Mutating a minibinder against a bacterial acyl-CoA thioesterase

The target, a bacterial acyl-CoA thioesterase: MLSKDLSNYHDWHRTQLKIRFADLDKLAHVNNAKYLTYLESARIEYFQQIIGEEVNWSKQGIILAKASIDFLLPIQLEDIAVSVYTKCTRIGSKSFDLSYVITKDQGRIVASTGFTALVCFDYSENKTIEIPEKWRAKLEKN

The starting binder, 66 residues long: SSFDRRFARAMEAFERRARRQGISPYGIRADASLFYDPRDGSWGIRISFVFESPDHRLELRVVVRA

The binder's first strand pairs, backbone to backbone, with the target strand from Ala65 to Phe71. Its first helix lies against that target strand and the target's helical residues Asn32, Ala33, Leu36 and Glu40, while a binder loop meets target Leu72, Leu73 and Pro74. All structures and effects on binding here are computed estimates, untested by experiment.

Each mutant is made from the best design so far, and mutations are always in the binder.

Problem: What happens with lysine in place of Asp4, glutamate in place of Tyr26, arginine in place of Ile28 and proline in place of Ala30?

Solution: The mutant scores far below the start and cannot be placed reliably. Proline lacks the amide hydrogen used in strand pairing, and new charges replace side chains that lay against target Phe71 to Pro74. Either could be responsible.

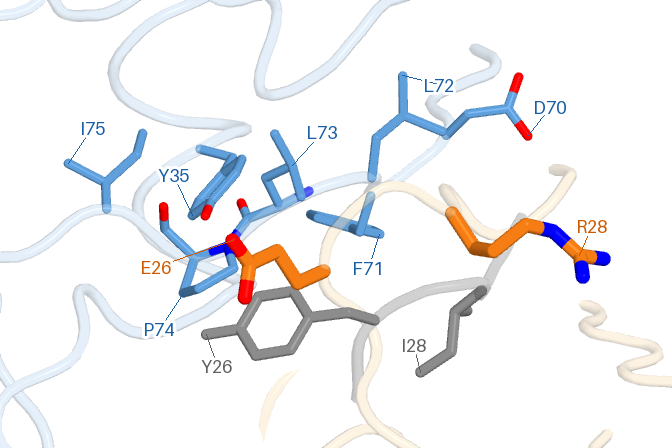
Glutamate in place of Tyr26 and arginine in place of Ile28, overlaid on the earlier pose near target Phe71 to Pro74, with old side chains gray, new ones orange and target residues blue. Dashes in these pictures mark polar contacts in a single prediction; the text counts only contacts that most of the models share.

Problem: What about histidine in place of Tyr26 and threonine in place of Ala30?

Solution: The predicted loss is large, and the binding geometry becomes uncertain. Tyr26 covered the nonpolar target loop and Ala30 paired with target Ile69, so the trouble could lie at either site.

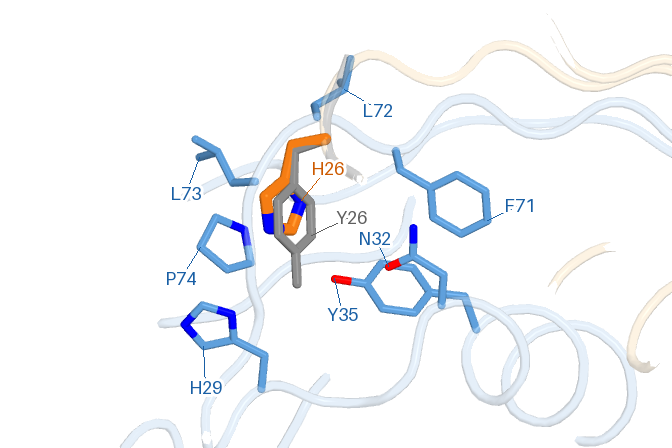
Histidine in place of Tyr26, near target Leu72, Leu73 and Pro74.

Problem: How do asparagine in place of Asp4 and lysine in place of Ala32 fare?

Solution: The modelled interaction gets weaker. The salt bridge to target Arg43 goes, and although Lys32 still pairs with target Ala67, binder Phe3 leaves target Leu64 and Ala65. The longer side chain may crowd it.

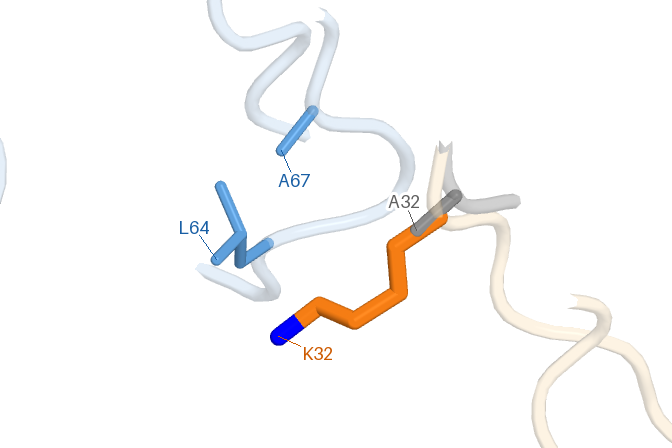
Lysine in place of Ala32, near target Leu64 and Ala67.

Problem: What follows from asparagine in place of Phe7 and valine in place of Ile28?

Solution: The pair is predicted to be very damaging. Asn7 touches target Leu36 but no longer reaches target Ala67, while Val28 keeps its contacts with target Phe71. A smaller nonpolar surface is the likely cost.

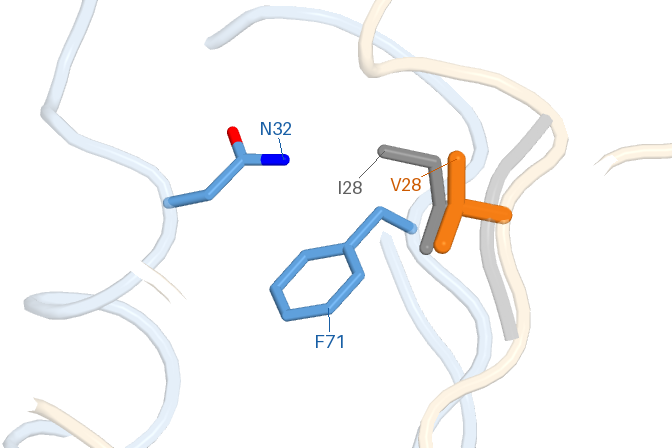
Valine in place of Ile28, near target Asn32 and Phe71.

Problem: What do phenylalanine in place of Ala8 and methionine in place of Ala30 do?

Solution: This mutant scores below the start. The new side chains reach target Leu36 and Ile69 respectively, but binder Phe3 loses target Leu64 and Ala65, and binder Ser1 loses its hydrogen bond to target Glu40. Added bulk may shift the helix.

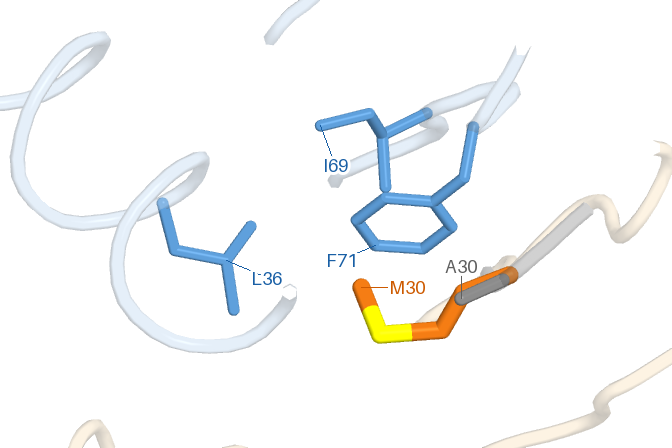
Methionine in place of Ala30, near target Leu36, Ile69 and Phe71.

Problem: What about asparagine in place of Asp4 with lysine in place of Arg19?

Solution: They are predicted to be tolerated, with no gain, so the start stays. Lys19 preserves the salt bridge to target Asp25, and the one to target Arg43 seems dispensable. This points to Lys32 as the liability in the earlier Asn4 mutant.

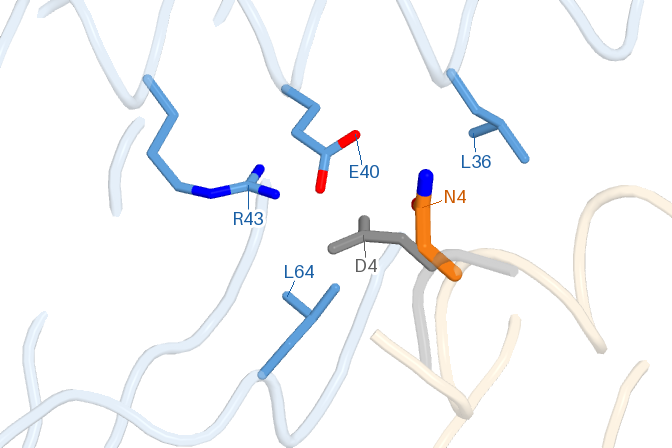
Asparagine in place of Asp4, near target Glu40 and Arg43.

Problem: What comes of isoleucine in place of Met11, valine in place of Tyr26, glutamine in place of Ala30 and phenylalanine in place of Ala32?

Solution: A large predicted loss follows, with no trustworthy model of the complex. Helix, loop and strand all change together, so the cause cannot be located.

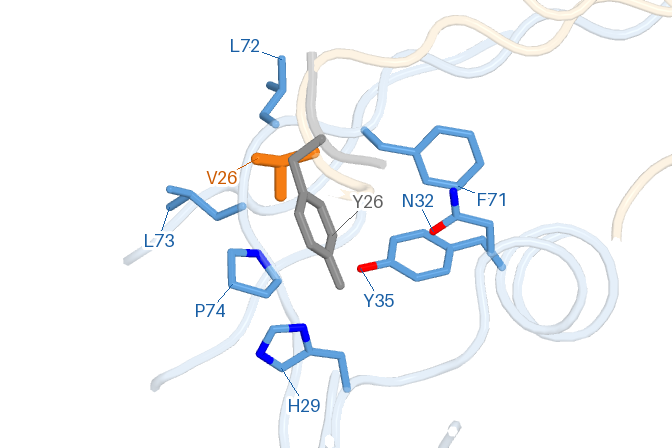
Valine in place of Tyr26, near target Leu72, Leu73 and Pro74.

Problem: How do glycine in place of Ser1 and phenylalanine in place of Tyr26 fare?

Solution: The mutant scores about level with the start and is not kept. The hydrogen bond to target Glu40 uses backbone, which glycine also supplies. Phe26 covers target Phe71 to Pro74, suggesting that the ring matters more here than the hydroxyl.

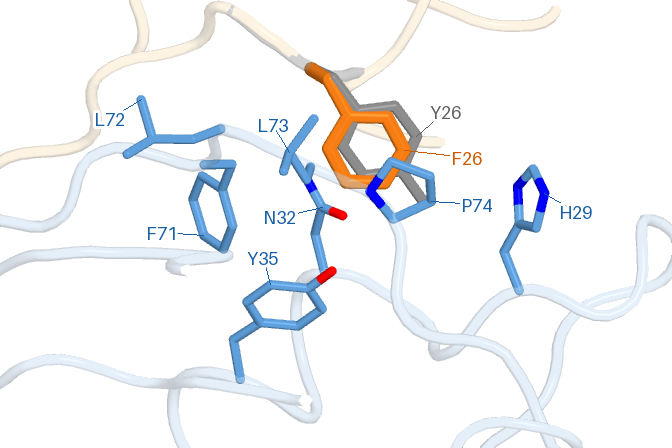
Phenylalanine in place of Tyr26, near target Phe71 to Pro74.

Problem: What happens with arginine in place of Ala8 and leucine in place of Pro25?

Solution: The modelled interaction gets stronger, and both mutations are carried forward. Where alanine hardly reached the target, Arg8 lies along target Leu36 and forms a salt bridge with target Glu40, using both its nonpolar stem and its charged tip. Leu25 keeps the backbone hydrogen bond to target Asn32 and adds packing there. Either mutation may supply the gain.

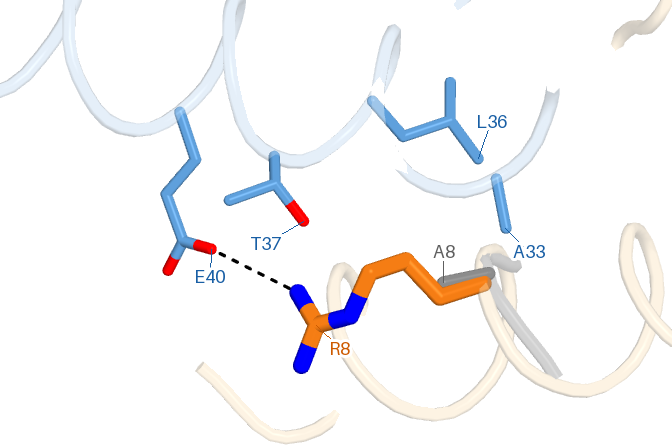
Arginine in place of Ala8, near target Leu36 and Glu40.

Problem: What do leucine in place of Ala32 and methionine in place of Leu34 do?

Solution: The mutant scores far below the best design so far. Strand pairing survives, but binder Phe3 loses target Ala65, Lys66 and Ala67. As with lysine, a larger residue at binder position 32 may displace that ring.

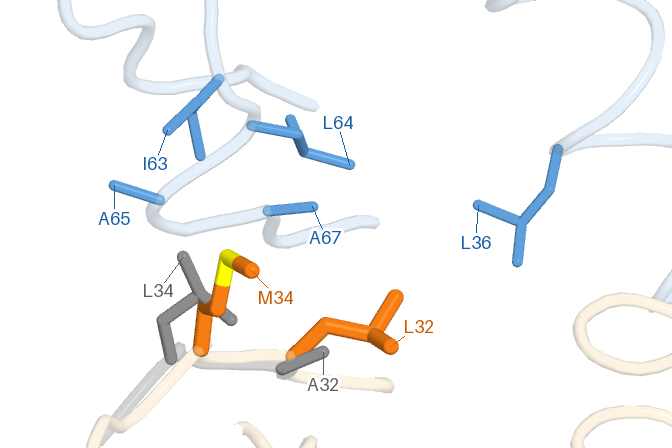
Leucine in place of Ala32 and methionine in place of Leu34, near target Ala65 and Ala67.

Problem: What follows from tyrosine in place of Met11, alanine in place of Gln21, lysine in place of Gly44 and tyrosine in place of Ala66?

Solution: The set is predicted to be advantageous, and all four are carried forward. Tyr11 still rests against target Asn32, Ala33 and Phe71, gives up target Leu36, and adds a hydrogen bond to target Asn32, against which binder Tyr26 now also settles. The other new residues make no lasting target contact, so Tyr11 is the likeliest contributor, though it is not tested alone.

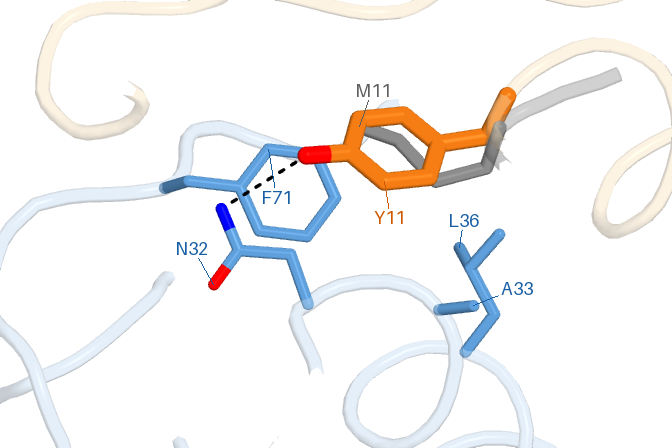
Tyrosine in place of Met11, near target Asn32, Ala33 and Phe71.

Problem: What about arginine in place of Asp4 and asparagine in place of Ile28?

Solution: The modelled interaction gets much weaker. Arg4 trades the salt bridge with target Arg43 for one with target Glu40, which loses its hydrogen bond to binder Ser1. Asn28 still meets target Phe71, but a polar amide probably suits that ring poorly.

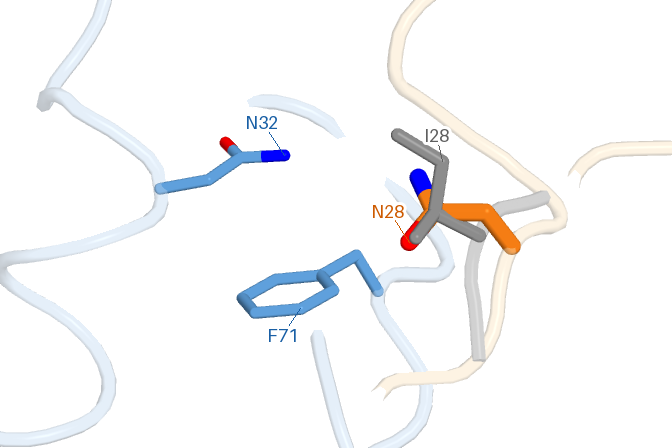
Asparagine in place of Ile28, near target Asn32 and Phe71.

Problem: What comes of isoleucine in place of Phe3, methionine in place of Phe7, isoleucine in place of Ala30 and asparagine in place of Ser33?

Solution: The result is a predicted loss. Met7 keeps the old contacts, and Ile30 and Asn33 add packing along the target strand, but Ile3 misses target Lys66 and Ala67. The additions may not make up for the missing aromatic rings.

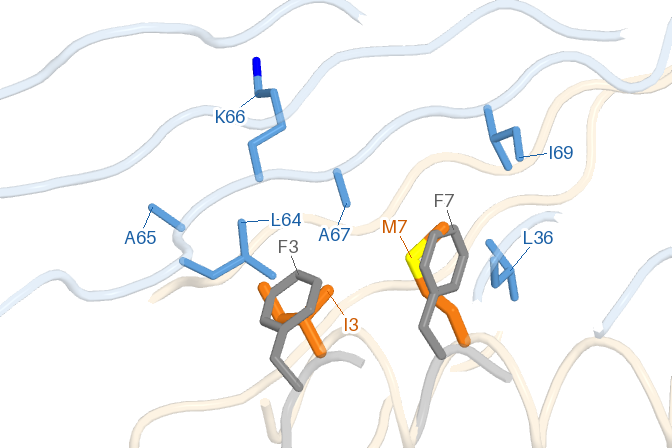
Isoleucine in place of Phe3 and methionine in place of Phe7, near target Leu36 and Leu64 to Ala67.

Problem: How do isoleucine in place of Phe7, asparagine in place of Arg8, leucine in place of Tyr26 and alanine in place of Leu34 fare?

Solution: Together they are predicted to be very damaging. Ile7 falls short of target Ala67, Asn8 cannot form the salt bridge to target Glu40, and Leu26 holds only target Leu73 and Pro74. Smaller side chains appear to thin the interface throughout.

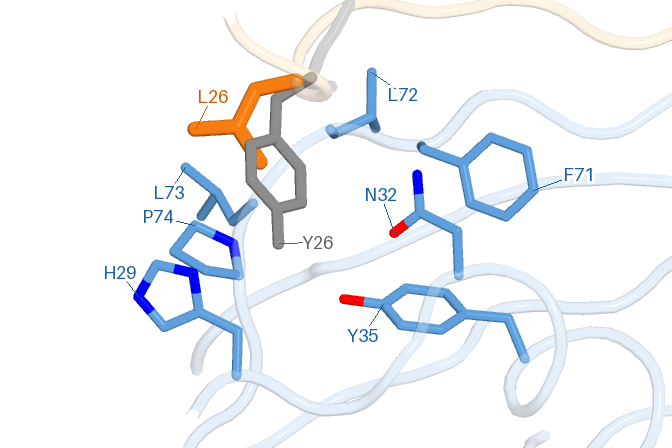
Leucine in place of Tyr26, near target Asn32, Leu73 and Pro74.

Problem: What happens with tryptophan in place of Phe3, leucine in place of Phe7, glutamine in place of Glu12 and phenylalanine in place of Tyr26?

Solution: This mutant scores far below the best design so far. Neither Trp3 nor Leu7 reaches target Ala67, Phe26 lacks tyrosine's hydrogen bond to target Asn32, and binder Arg8 leaves target Leu36 and Glu40. Phe26 was tolerated earlier, which suggests the helix mutations, although the surrounding design has since changed.

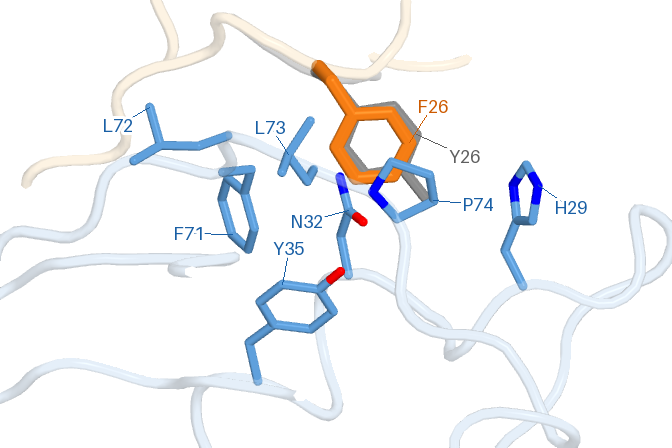
Phenylalanine in place of Tyr26, near target Asn32 and Phe71 to Pro74.

Problem: What do glutamate in place of Asp31 and threonine in place of Ser33 do?

Solution: The modelled interaction is about unchanged, and neither is kept. Both preserve the old chemistry: Glu31 still hydrogen bonds to target Ser68, and Thr33, like serine, only grazes target Ala65 and Lys66.

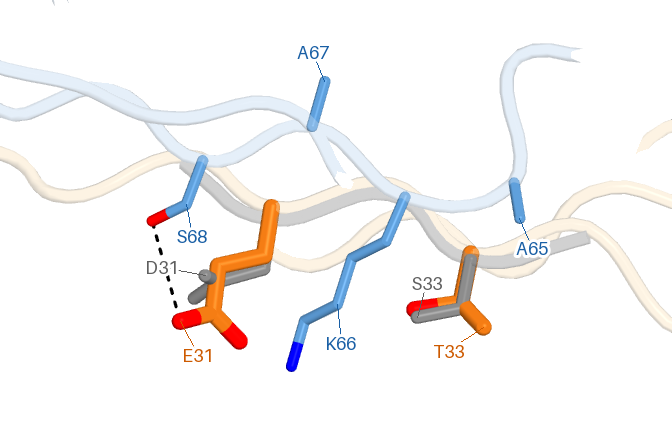
Glutamate in place of Asp31 and threonine in place of Ser33, near target Ala65 to Ser68.

Problem: What follows from tryptophan in place of Phe3, lysine in place of Arg8, glutamate in place of Tyr26 and serine in place of Ala30?

Solution: The predicted loss is large. Trp3, Lys8 and Ser30 make new hydrogen bonds, but Lys8 forms no salt bridge with target Glu40, and Glu26 loses target Asn32 and Phe71. A charge beside the nonpolar target loop is probably also costly.

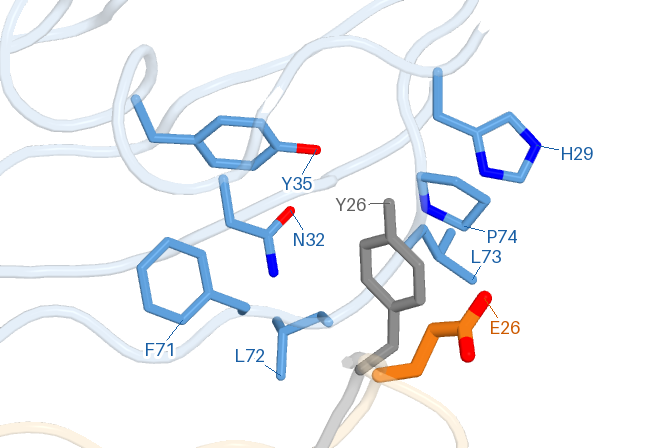
Glutamate in place of Tyr26, near target Asn32 and Phe71 to Pro74.

Problem: What about leucine in place of Glu12 and glutamate in place of Asp31?

Solution: The pair is predicted to be tolerated, without gain, and is not kept. Leu12 rests on target Ala33, while Glu31 touches target Ser68 without the hydrogen bond, suggesting that this bond matters little.

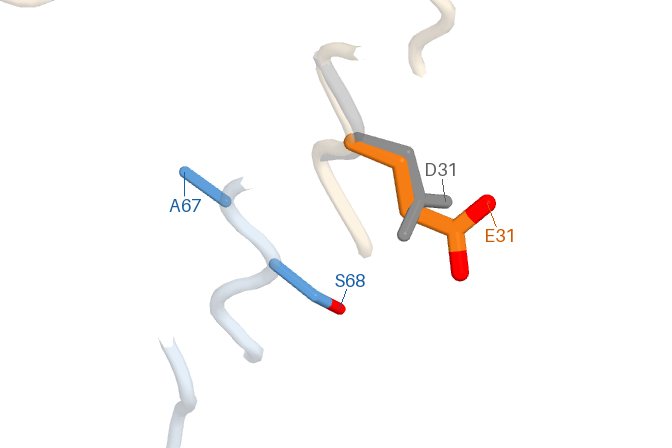
Glutamate in place of Asp31, near target Ala67 and Ser68.

Problem: How do lysine in place of Phe7 and arginine in place of Asp31 fare?

Solution: The modelled interaction gets much weaker. Lys7 keeps phenylalanine's neighbours, target Leu36 and Ala67, but placing a charge between them is probably costly. Arg31 loses the hydrogen bond to target Ser68, a loss the previous mutant tolerated, though its reversed charge may also contribute.

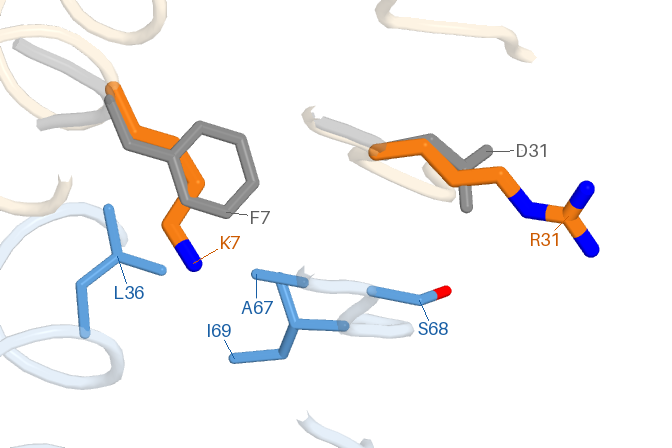
Lysine in place of Phe7 and arginine in place of Asp31, near target Leu36, Ala67 and Ser68.

The best design overall scores above the start and has a confidently predicted interface. It carries Arg8, Tyr11, Ala21, Leu25, Lys44 and Tyr66.

Its sequence: SSFDRRFRRAYEAFERRARRAGISLYGIRADASLFYDPRDGSWKIRISFVFESPDHRLELRVVVRY

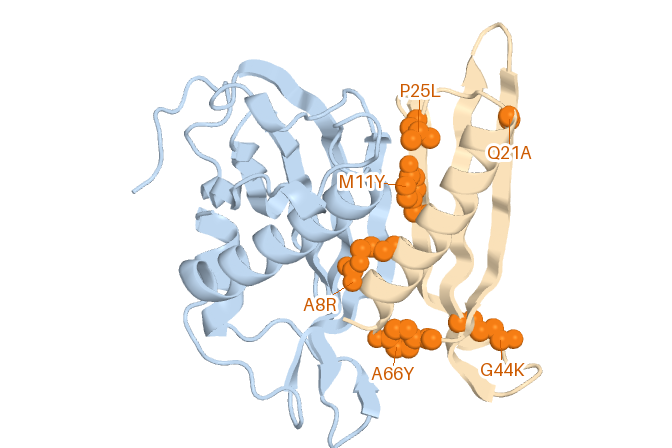
The final complex, with the target pale blue, the binder pale orange and side chains that differ from the start as orange spheres.

The predictions favor a binder whose strand, from Gly27 to Leu34, pairs with target Ala65 to Phe71, with nonpolar side chains packed alongside. Binder Phe3 and Phe7 cover target Leu64 to Ala67 and Leu36, binder Ile28 meets target Phe71, and a tyrosine or phenylalanine ring at binder position 26 covers the target loop.

Around this core, they favor side chains that both pack and make a polar bond: binder Arg8 at target Leu36 and Glu40, and binder Tyr11 at target Asn32, though each arrived with other mutations. A positive charge at binder position 19 complements target Asp25, and binder positions 1, 12, 31 and 33 allow some variation.

The predictions argue against replacing the small alanines at binder positions 30 and 32, giving up either helix phenylalanine, or putting charged or strongly polar groups at binder positions 7, 26 and 28. These cautions are inferred from combined mutations, in which new contacts often fail to offset a disturbed nonpolar core.